Antibody mutations at the surface of a DUF1659 protein

The antibody Fv studied here covers a mixed surface on a DUF1659 domain-containing protein from Selenomonas ruminantium: one face of a helix, the loop that follows it, and the neighbouring strands.

Target sequence: MATRMNPVTKLQIKVVIGTDPKGKDQLACRSYTVSSDLADADVLSIGSKLAALQNYPVHAICRQDDATLAE

Starting design: VH: QVQLQQSGPRLVRPSQTLSLTCAISGDSVSNGDVLWSWIRQSPSRGLEWLGRTAVYPGGTNDYAVSVKSRITVNPDTSRNQFTLQLNSVTPEDTALYYCARTLTPFETFRPDFDYWGQGTLVTVSS VL: QSALTQPASVSGSPGQSITISCTGTSSEVVLEELLSWYQQHPDKAPKVLLYEATKRASGVSSRFSGSKSGNTASLTISGLQAEDQADYHCSSLTIDLKWVFGGGTKLTVL

The predicted pose of the binder on its target:
């Protein structure tokens, strides 16, 4: 049976910092390492609360998981 | 240079309201890139964060669960200060009270307290 | 009980290295990125030493270093000096984004 080894989970906060000449949103992103054991609802809640501590409009809260697979 | 200067009574009777003031120089209480907090310290509980303001648009105050029913933290733009009000105090509220600042700009956010007031020892006793 | 656990006291002799641990409960989900260390001398406010568990604040000697493994962070003071005698506190955020402090560690330099 395969298992995840050395899992790394990143919480990503993407915000709108401006608009390009064509009128499309310009984004900035910050990532935070969080426990891989967190449910998506908890990652979203943490990300939303962290984003509320700054003034740029929030574009997205994202989760990124990376791991090595082994037996 | 940012300086936080505290003032307020040092003795409060049980059941009364503890009120402290933190005057700010070198920054503005309305600065949208900062949070303003109250923290207390006692031998039995150590350092304990009590609550903070958020003065930027759409921001809300937040408080520690242990005191949420009794605490208010308010900015005062006209005097460039913020206040702590803690209602219905008991001897368990005897502590050294600090005000403190956290920087929150998106690119450099650090959830630490970079400037602290001098501290005000408040005794709750009859 | 605090969500962050520190030893109550540690001691060392001048020139030695000492380490102070700070261990979070399973509910401390942002510990790695958002943990800070403070030094507090008697009758003074705490002063930040490290942020993000391992990064030194401005003006802090390289004798102070941080590390982390799992839900435990460590502050190491090398080349111990008399003026390092102080209280040391760790701090982080809960998943509700409320600040929490460890109980503090009294360092005695013998």
């Amino acid at each position: 049976m395969a298992t995840r080894m050395n899992p790394v989970t990143k919480l990503q906060i993407k915000v709108v910092i401006g608009t390009d000449p064509k009128g499309k949103d310009q984004l900035a992103c910050r990532s935070y390492t969080v426990s891989s054991d967190l449910a998506d609802a908890d990652v979203l809640s943490i990300g939303s609360k962290l984003a509320a501590l700054q003034n740029y409009p929030v574009h997205a809260i994202c989760r990124q998981d990376d791991a090595t697979l082994a037996e | 240079q940012v300086q936080l200067q505290q003032s307020g009574p040092r003795l409060v009777r049980p059941s009364q309201t503890l009120s402290l003031t933190c005057a700010i120089s070198g920054d503005s209480v309305s600065n949208g890139d900062v949070l303003w907090s109250w923290i207390r310290q006692s031998p039995s509980r150590g350092l304990e964060w009590l609550g903070r303001t958020a003065v930027y648009p759409g921001g809300t105050n937040d408080y520690a669960v242990s005191v949420k029913s009794r605490i208010t933290v308010n900015p005062d733009t006209s005097r460039n200060q913020f206040t702590l009000q803690l209602n219905s105090v008991t001897p368990e509220d005897t502590a050294l009270y600090y005000c403190a600042r956290t920087l929150t700009p998106f690119e450099t956010f650090r959830p630490d307290f970079d400037y602290w007031g001098q501290g005000t020892l408040v005794t709750v006793s009859s | 009980q605090s969500a962050l656990t520190q030893p109550a006291s540690v001691s060392g002799s001048p020139g030695q290295s000492i380490t102070i641990s700070c261990t979070g409960t399973s509910s401390e989900v942002v510990l790695e990125e958002l943990l800070s260390w403070y030094q507090q001398h008697p009758d003074k406010a705490p002063k930040v030493l490290l942020y993000e568990a391992t990064k030194r604040a401005s003006g802090v000697s390289s004798r102070f270093s941080g590390s982390k493994s799992g839900n435990t962070a460590s502050l190491t003071i090398s080349g111990l000096q008399a003026e390092d005698q102080a209280d040391y506190h760790c701090s982080s955020l809960t998943i509700d984004l409320k600040w929490v402090f460890g109980g503090g560690t009294k360092l005695t330099v013998l």

All structures and binding changes here are computed, not measured in the lab. Binder residues are marked HC (heavy chain) or LC (light chain), and unmarked numbered residues belong to the target. Numbering runs sequentially along each chain.

At the start, LC Ile95, LC Asp96 and LC Leu97 in CDR-L3 meet the helix at Ile46, Lys49 and Leu50. LC Glu33 in CDR-L1 lies against Tyr32 and Thr33. In CDR-H3, HC Phe106 reaches across strand and loop residues including Ile13, Val15, Arg30 and Tyr56. Each design is made from the current lead and compared with it.

1. What does LC I95V do in CDR-L3? Predicted affinity stays about the same, and the starting design remains the lead. Valine is one carbon smaller than isoleucine but still rests against Ile46, so that carbon appears dispensable. Elsewhere, HC Tyr56 gains a hydrogen bond to the Gln54 backbone.

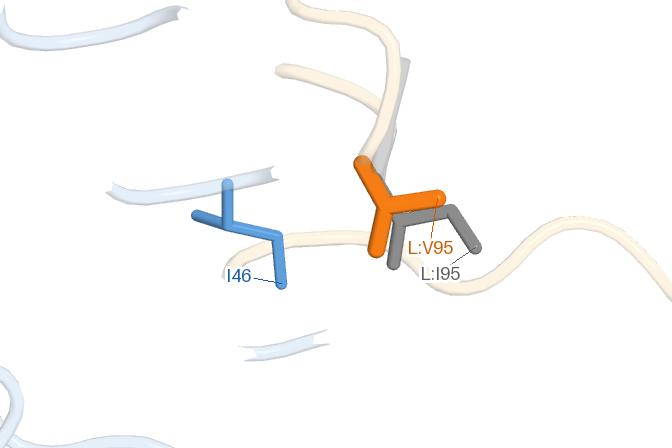
LC I95V beside Ile46, with the old side chain in gray, the new one in orange and the target in blue. These views use one predicted model apiece and draw its polar contacts as dashes; only those that persist from model to model count as bonds in the text.

2. How does LC L97K, which puts a charge in the same loop, fare? The modelled interaction is about as strong as before, so the lead stands. Leucine lies against Lys49 and Leu50, whereas lysine reaches Ala52 and Leu53. LC Glu33 gains a salt bridge to Lys10, while HC Thr104 and HC Glu107 lose hydrogen bonds to Leu53 and Arg30, respectively. These changes may roughly cancel.

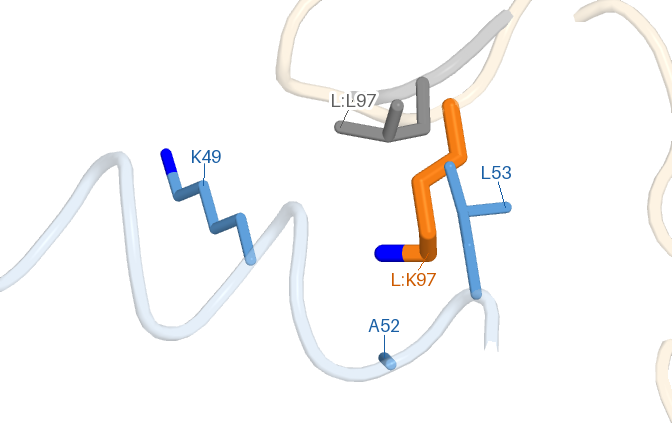
LC L97K near Lys49, Ala52 and Leu53, with the old binder laid onto the new pose.

3. What happens with an aromatic ring there, in LC L97Y? This mutation is expected to reduce affinity and is dropped. No reliable pose emerges, so tyrosine's contacts are unknown. A rigid ring may fit poorly where leucine meets the helix.

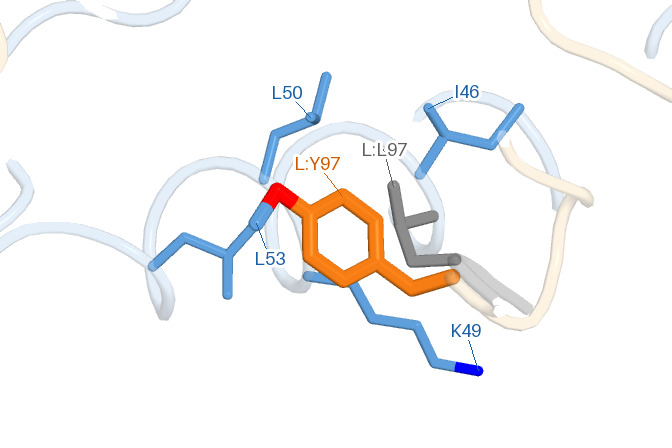
LC L97Y with Ile46, Lys49, Leu50 and Leu53.

4. Does HC T108I in CDR-H3 make a difference? The modelled interface is essentially unchanged, and threonine stays. Both side chains only graze Arg30, which suggests that extra hydrophobic surface finds little to cover here.

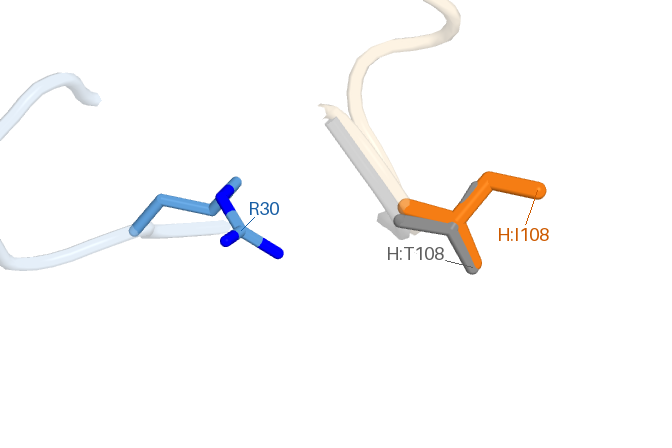
HC T108I next to Arg30.

5. What follows when LC E33M removes a charge from CDR-L1? Expected affinity holds steady, and the lead keeps glutamate. Glutamate touches Tyr32 and Thr33 and hydrogen-bonds to both the backbone and side chain of Thr33. Methionine gives up these contacts and settles against Val34, a hydrophobic contact that may compensate.

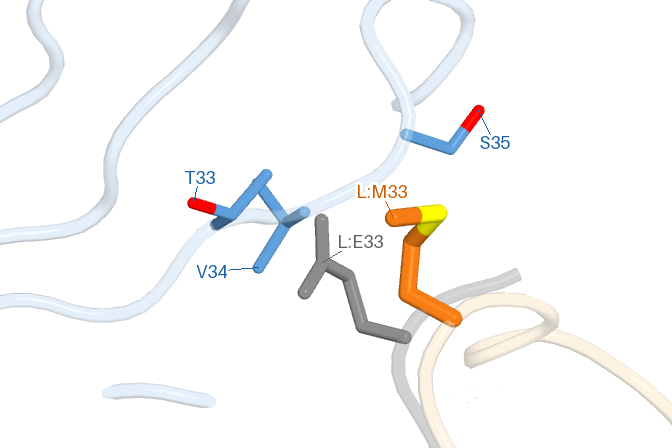
LC E33M near Thr33, Val34 and Ser35, with the old binder laid onto the new pose.

6. How does the helix receive the polar side chain of LC I95Q? The modelled interaction gets neither stronger nor weaker, and the mutation is left behind. Glutamine retains isoleucine's contact with Ile46 and adds a hydrogen bond to Asp42. Such a bond may bring little net gain because both partners can also bond to water.

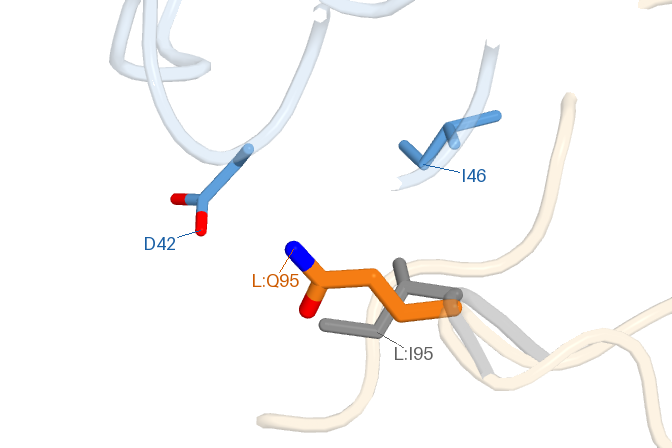
LC I95Q with Asp42 and Ile46.

7. What comes of shortening a CDR-L3 side chain with LC L97V? The modelled interface improves greatly, and this design becomes the current lead. Valine keeps leucine's contacts with Lys49 and Leu50 and adds Ile46. Its compact, branched shape probably lets the loop sit more snugly against adjacent turns of the helix.

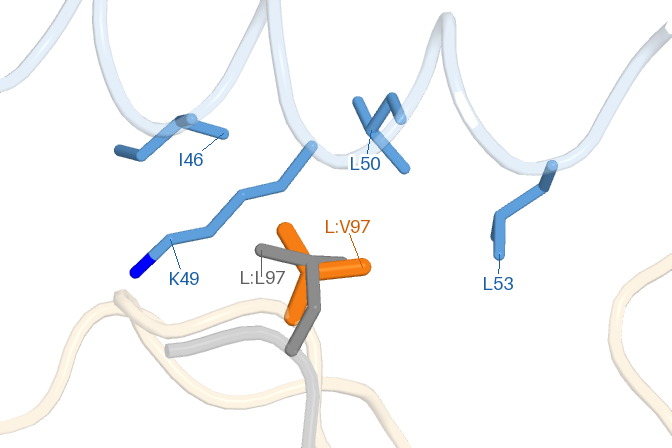
LC L97V with Ile46, Lys49, Leu50 and Leu53.

8. Does the length of the acid matter in LC E33D? Predicted affinity hardly moves, so the lead is unchanged. Aspartate reproduces glutamate's contacts with Tyr32 and Thr33, hydrogen bonds included, although HC Val55 loses touch with Gln54. Either acid seems able to reach this strand.

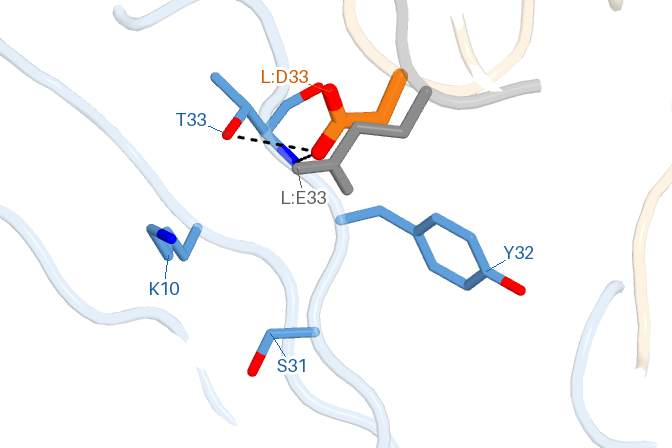
LC E33D with Lys10, Ser31, Tyr32 and Thr33.

9. What does moving a branch point with LC L31I do in CDR-L1? The modelled interaction stays level, and leucine is retained. Leucine touches Ile46 and Leu50, while isoleucine touches Tyr32 and Leu50. This looks like an even trade of hydrophobic contacts.

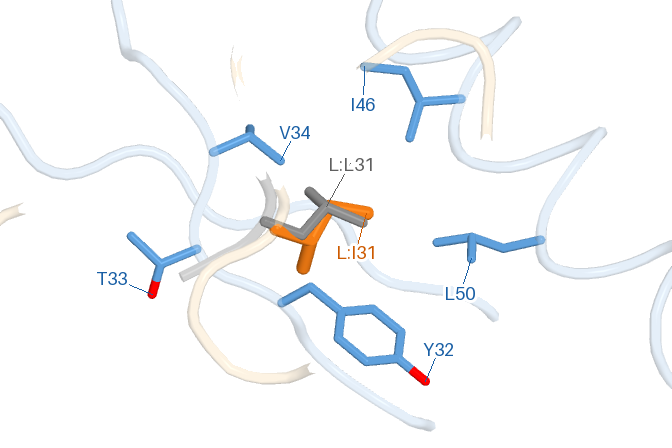
LC L31I with Tyr32, Thr33, Val34, Ile46 and Leu50.

10. What if HC T104V exchanges a hydroxyl for a methyl in CDR-H3? The modelled interaction gets weaker, and the design is set aside. Threonine hydrogen-bonds to the Leu53 backbone, whereas valine simply lies against that residue. Since the two are similar in shape, the hydroxyl probably suits the polar backbone at the helix end better.

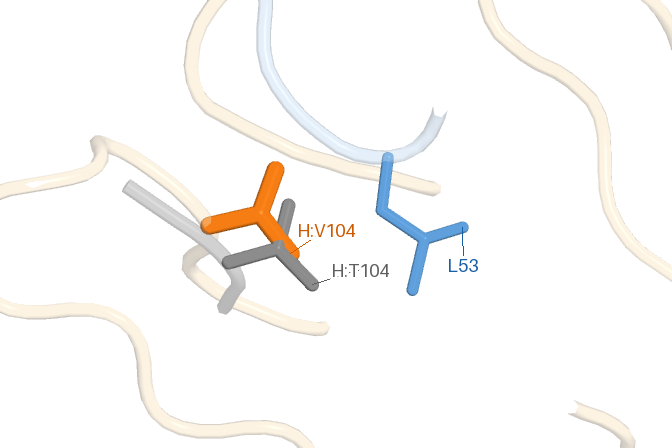
HC T104V beside Leu53.

11. How does LC V97F compare with the current lead? It is expected to reduce affinity sharply, so valine stays. Valine fits against Ile46, Lys49 and Leu50, but the phenylalanine design cannot be placed with confidence. Taken with tyrosine, it points to ring bulk as the likely difficulty.

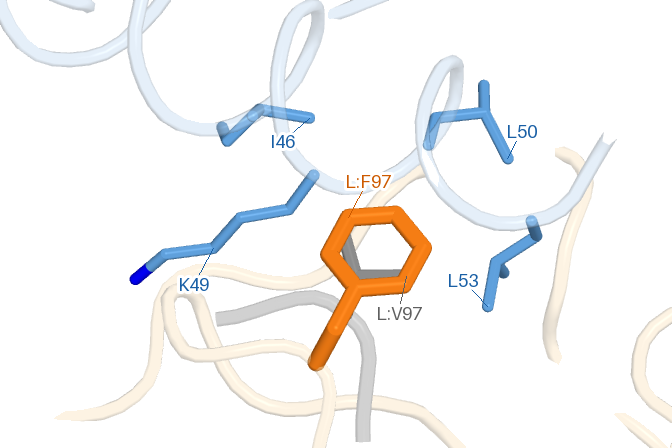
LC V97F with Ile46, Lys49, Leu50 and Leu53.

12. What results when HC F109M replaces a CDR-H3 ring with a flexible chain? The mutation is expected to enhance affinity and joins the lead. Phenylalanine contacts Arg30, Leu50 and Leu53; methionine keeps the first two and exchanges Leu53 for Gln54. The HC Thr108 backbone gains a hydrogen bond to Arg30, perhaps because methionine lets the loop resettle. HC Thr104 now rests on Leu53 without its hydrogen bond, so that particular bond appears not to be essential.

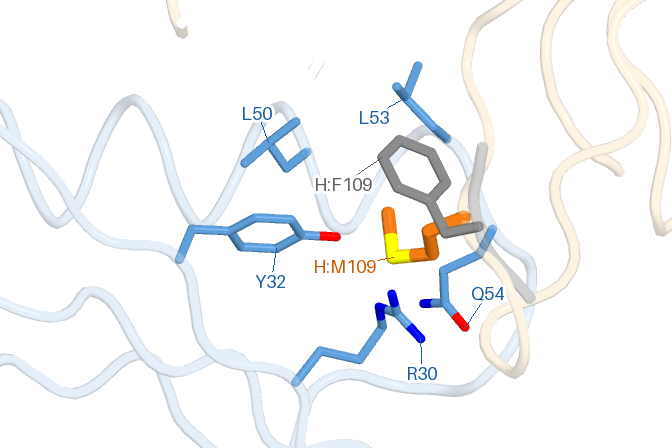
HC F109M with Arg30, Tyr32, Leu50, Leu53 and Gln54.

13. What is the effect of HC P105N in the same loop? The modelled interface deteriorates badly, and proline is kept. Both residues only brush Gln54, so their own contacts do not explain the result. HC Thr108 loses its backbone bond to Arg30, while HC Thr104 regains its bond to Leu53. Proline's restricted backbone may hold the loop in a useful shape.

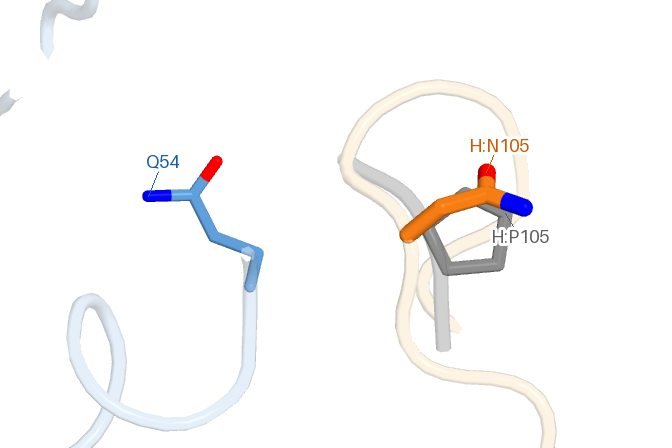
HC P105N beside Gln54.

14. What does trimming a CDR-L2 acid with LC E52A do? The modelled interaction gets much weaker, and the lead stands. Glutamate makes only glancing contact with Arg30, and alanine has no consistent target contact. Despite some gains elsewhere, HC Phe106 loses its contacts with Ala28 and Cys29 and its backbone bond to Arg30. The negative charge may help position Arg30 against CDR-H3.

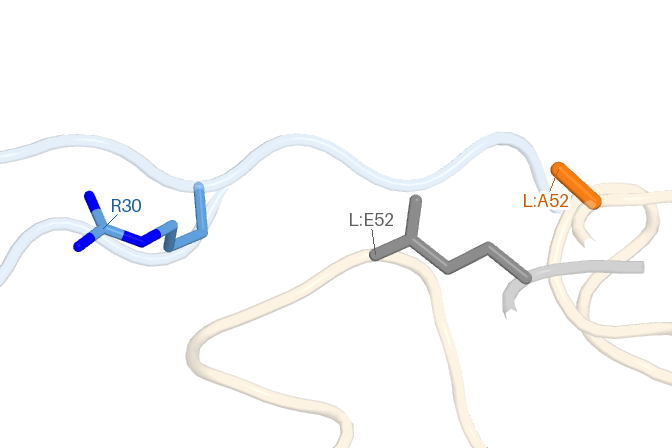
LC E52A near Arg30.

15. How does LC V97W fare against the helix? A large drop in affinity is predicted, and the mutation is discarded. In the current lead, valine touches Ile46, Lys49, Leu50 and Leu53. Tryptophan keeps all but Leu53 and hydrogen-bonds to the Ile46 backbone, but the binder shifts. Heavy-chain contacts rearrange, with HC Gly32 and HC Val55 losing Asn55 and HC Leu35 losing Leu53. The large ring seems to fit only by displacing the rest of the interface.

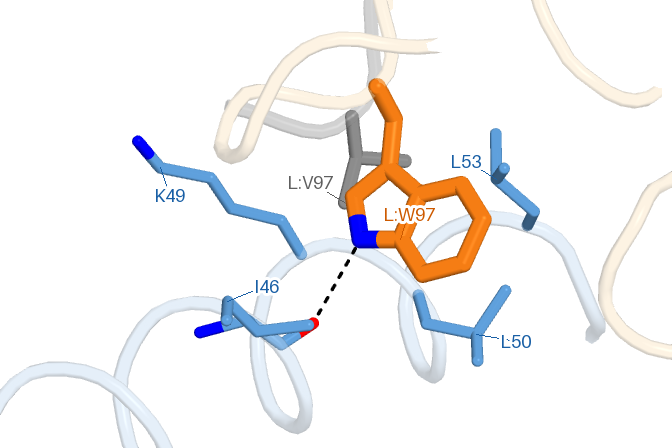
LC V97W with Ile46, Lys49, Leu50 and Leu53.

16. Does the isomer swap LC L34I in CDR-L1 change anything? The modelled interaction gets stronger, making this design the current lead. Both side chains rest on Tyr32, but their neighbours change. LC Leu31 now meets Tyr32, and LC Glu32 lies against Thr33 with a backbone-to-backbone hydrogen bond, although LC Val97 loses Leu53. Branching closer to the backbone may align the loop with the target strand.

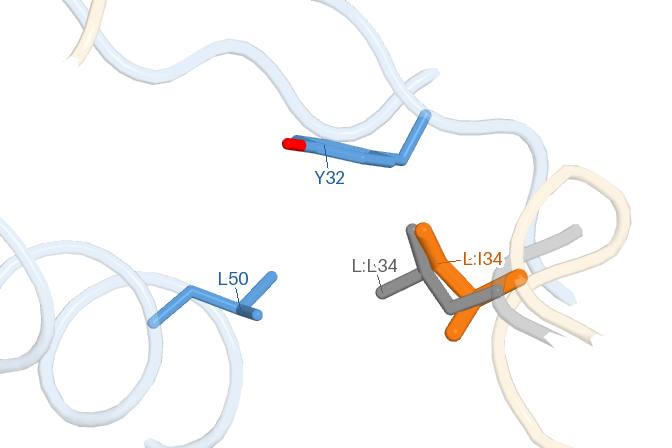
LC L34I with Tyr32 and Leu50.

17. What happens with LC E33L, one position away? The modelled interface deteriorates markedly, so glutamate stays. Leucine touches Tyr32 but loses glutamate's packing and hydrogen bonds with Thr33, and LC Glu32 loses its backbone bond there too. Methionine's neutral result in an earlier lead suggests that lost polarity is not the whole cause. Leucine finds no replacement contact at Val34, and this lead may depend more on pairing with the strand.

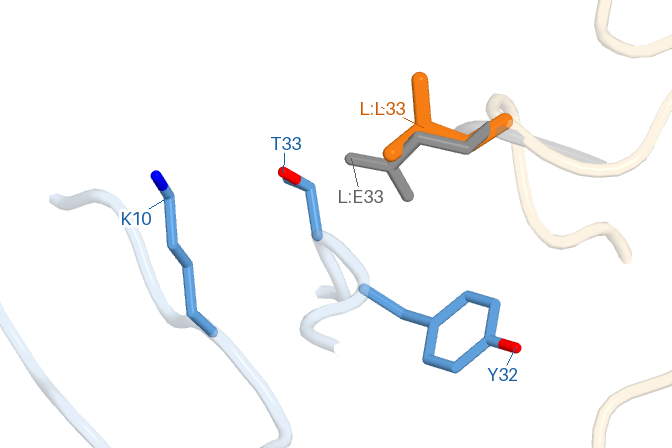
LC E33L with Lys10, Tyr32 and Thr33.

The best design overall is LC L97V + HC F109M + LC L34I. Its interface is confidently modelled, and its predicted affinity is far better than that of the starting design.

Final design: VH: QVQLQQSGPRLVRPSQTLSLTCAISGDSVSNGDVLWSWIRQSPSRGLEWLGRTAVYPGGTNDYAVSVKSRITVNPDTSRNQFTLQLNSVTPEDTALYYCARTLTPFETMRPDFDYWGQGTLVTVSS VL: QSALTQPASVSGSPGQSITISCTGTSSEVVLEEILSWYQQHPDKAPKVLLYEATKRASGVSSRFSGSKSGNTASLTISGLQAEDQADYHCSSLTIDVKWVFGGGTKLTVL

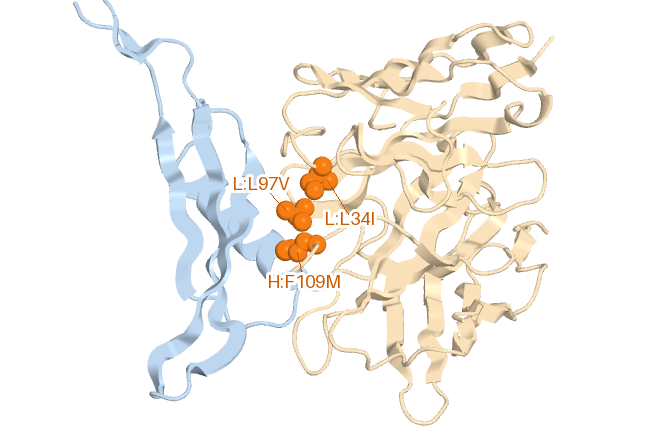
The whole final complex, with the target in pale blue, the binder in pale orange and the side chains that differ from the start as orange spheres.

On the target helix, the predictions favor a small, branched hydrophobic residue at LC 97, where valine meets Ile46, Lys49 and Leu50. Beside it, LC Asp96 forms a salt bridge with Lys49, while LC 95 accepts isoleucine, valine or glutamine. Along Tyr32 and Thr33, they favor isoleucine at LC 34 and a side chain at LC 33 that holds on to this stretch: either acid can hydrogen-bond to Thr33, and methionine is tolerated in the starting design.

Around Arg30 and the helix end, HC Phe106 provides broad aromatic packing, though no alternative is tested. The predictions favor supporting it with threonine at HC 104, proline at HC 105, flexible methionine at HC 109 and glutamate at LC 52. They disfavor aromatic rings at LC 97, leucine at LC 33 and valine at HC 104. They also caution against replacing HC Pro105 or LC Glu52 merely because these residues scarcely touch the target.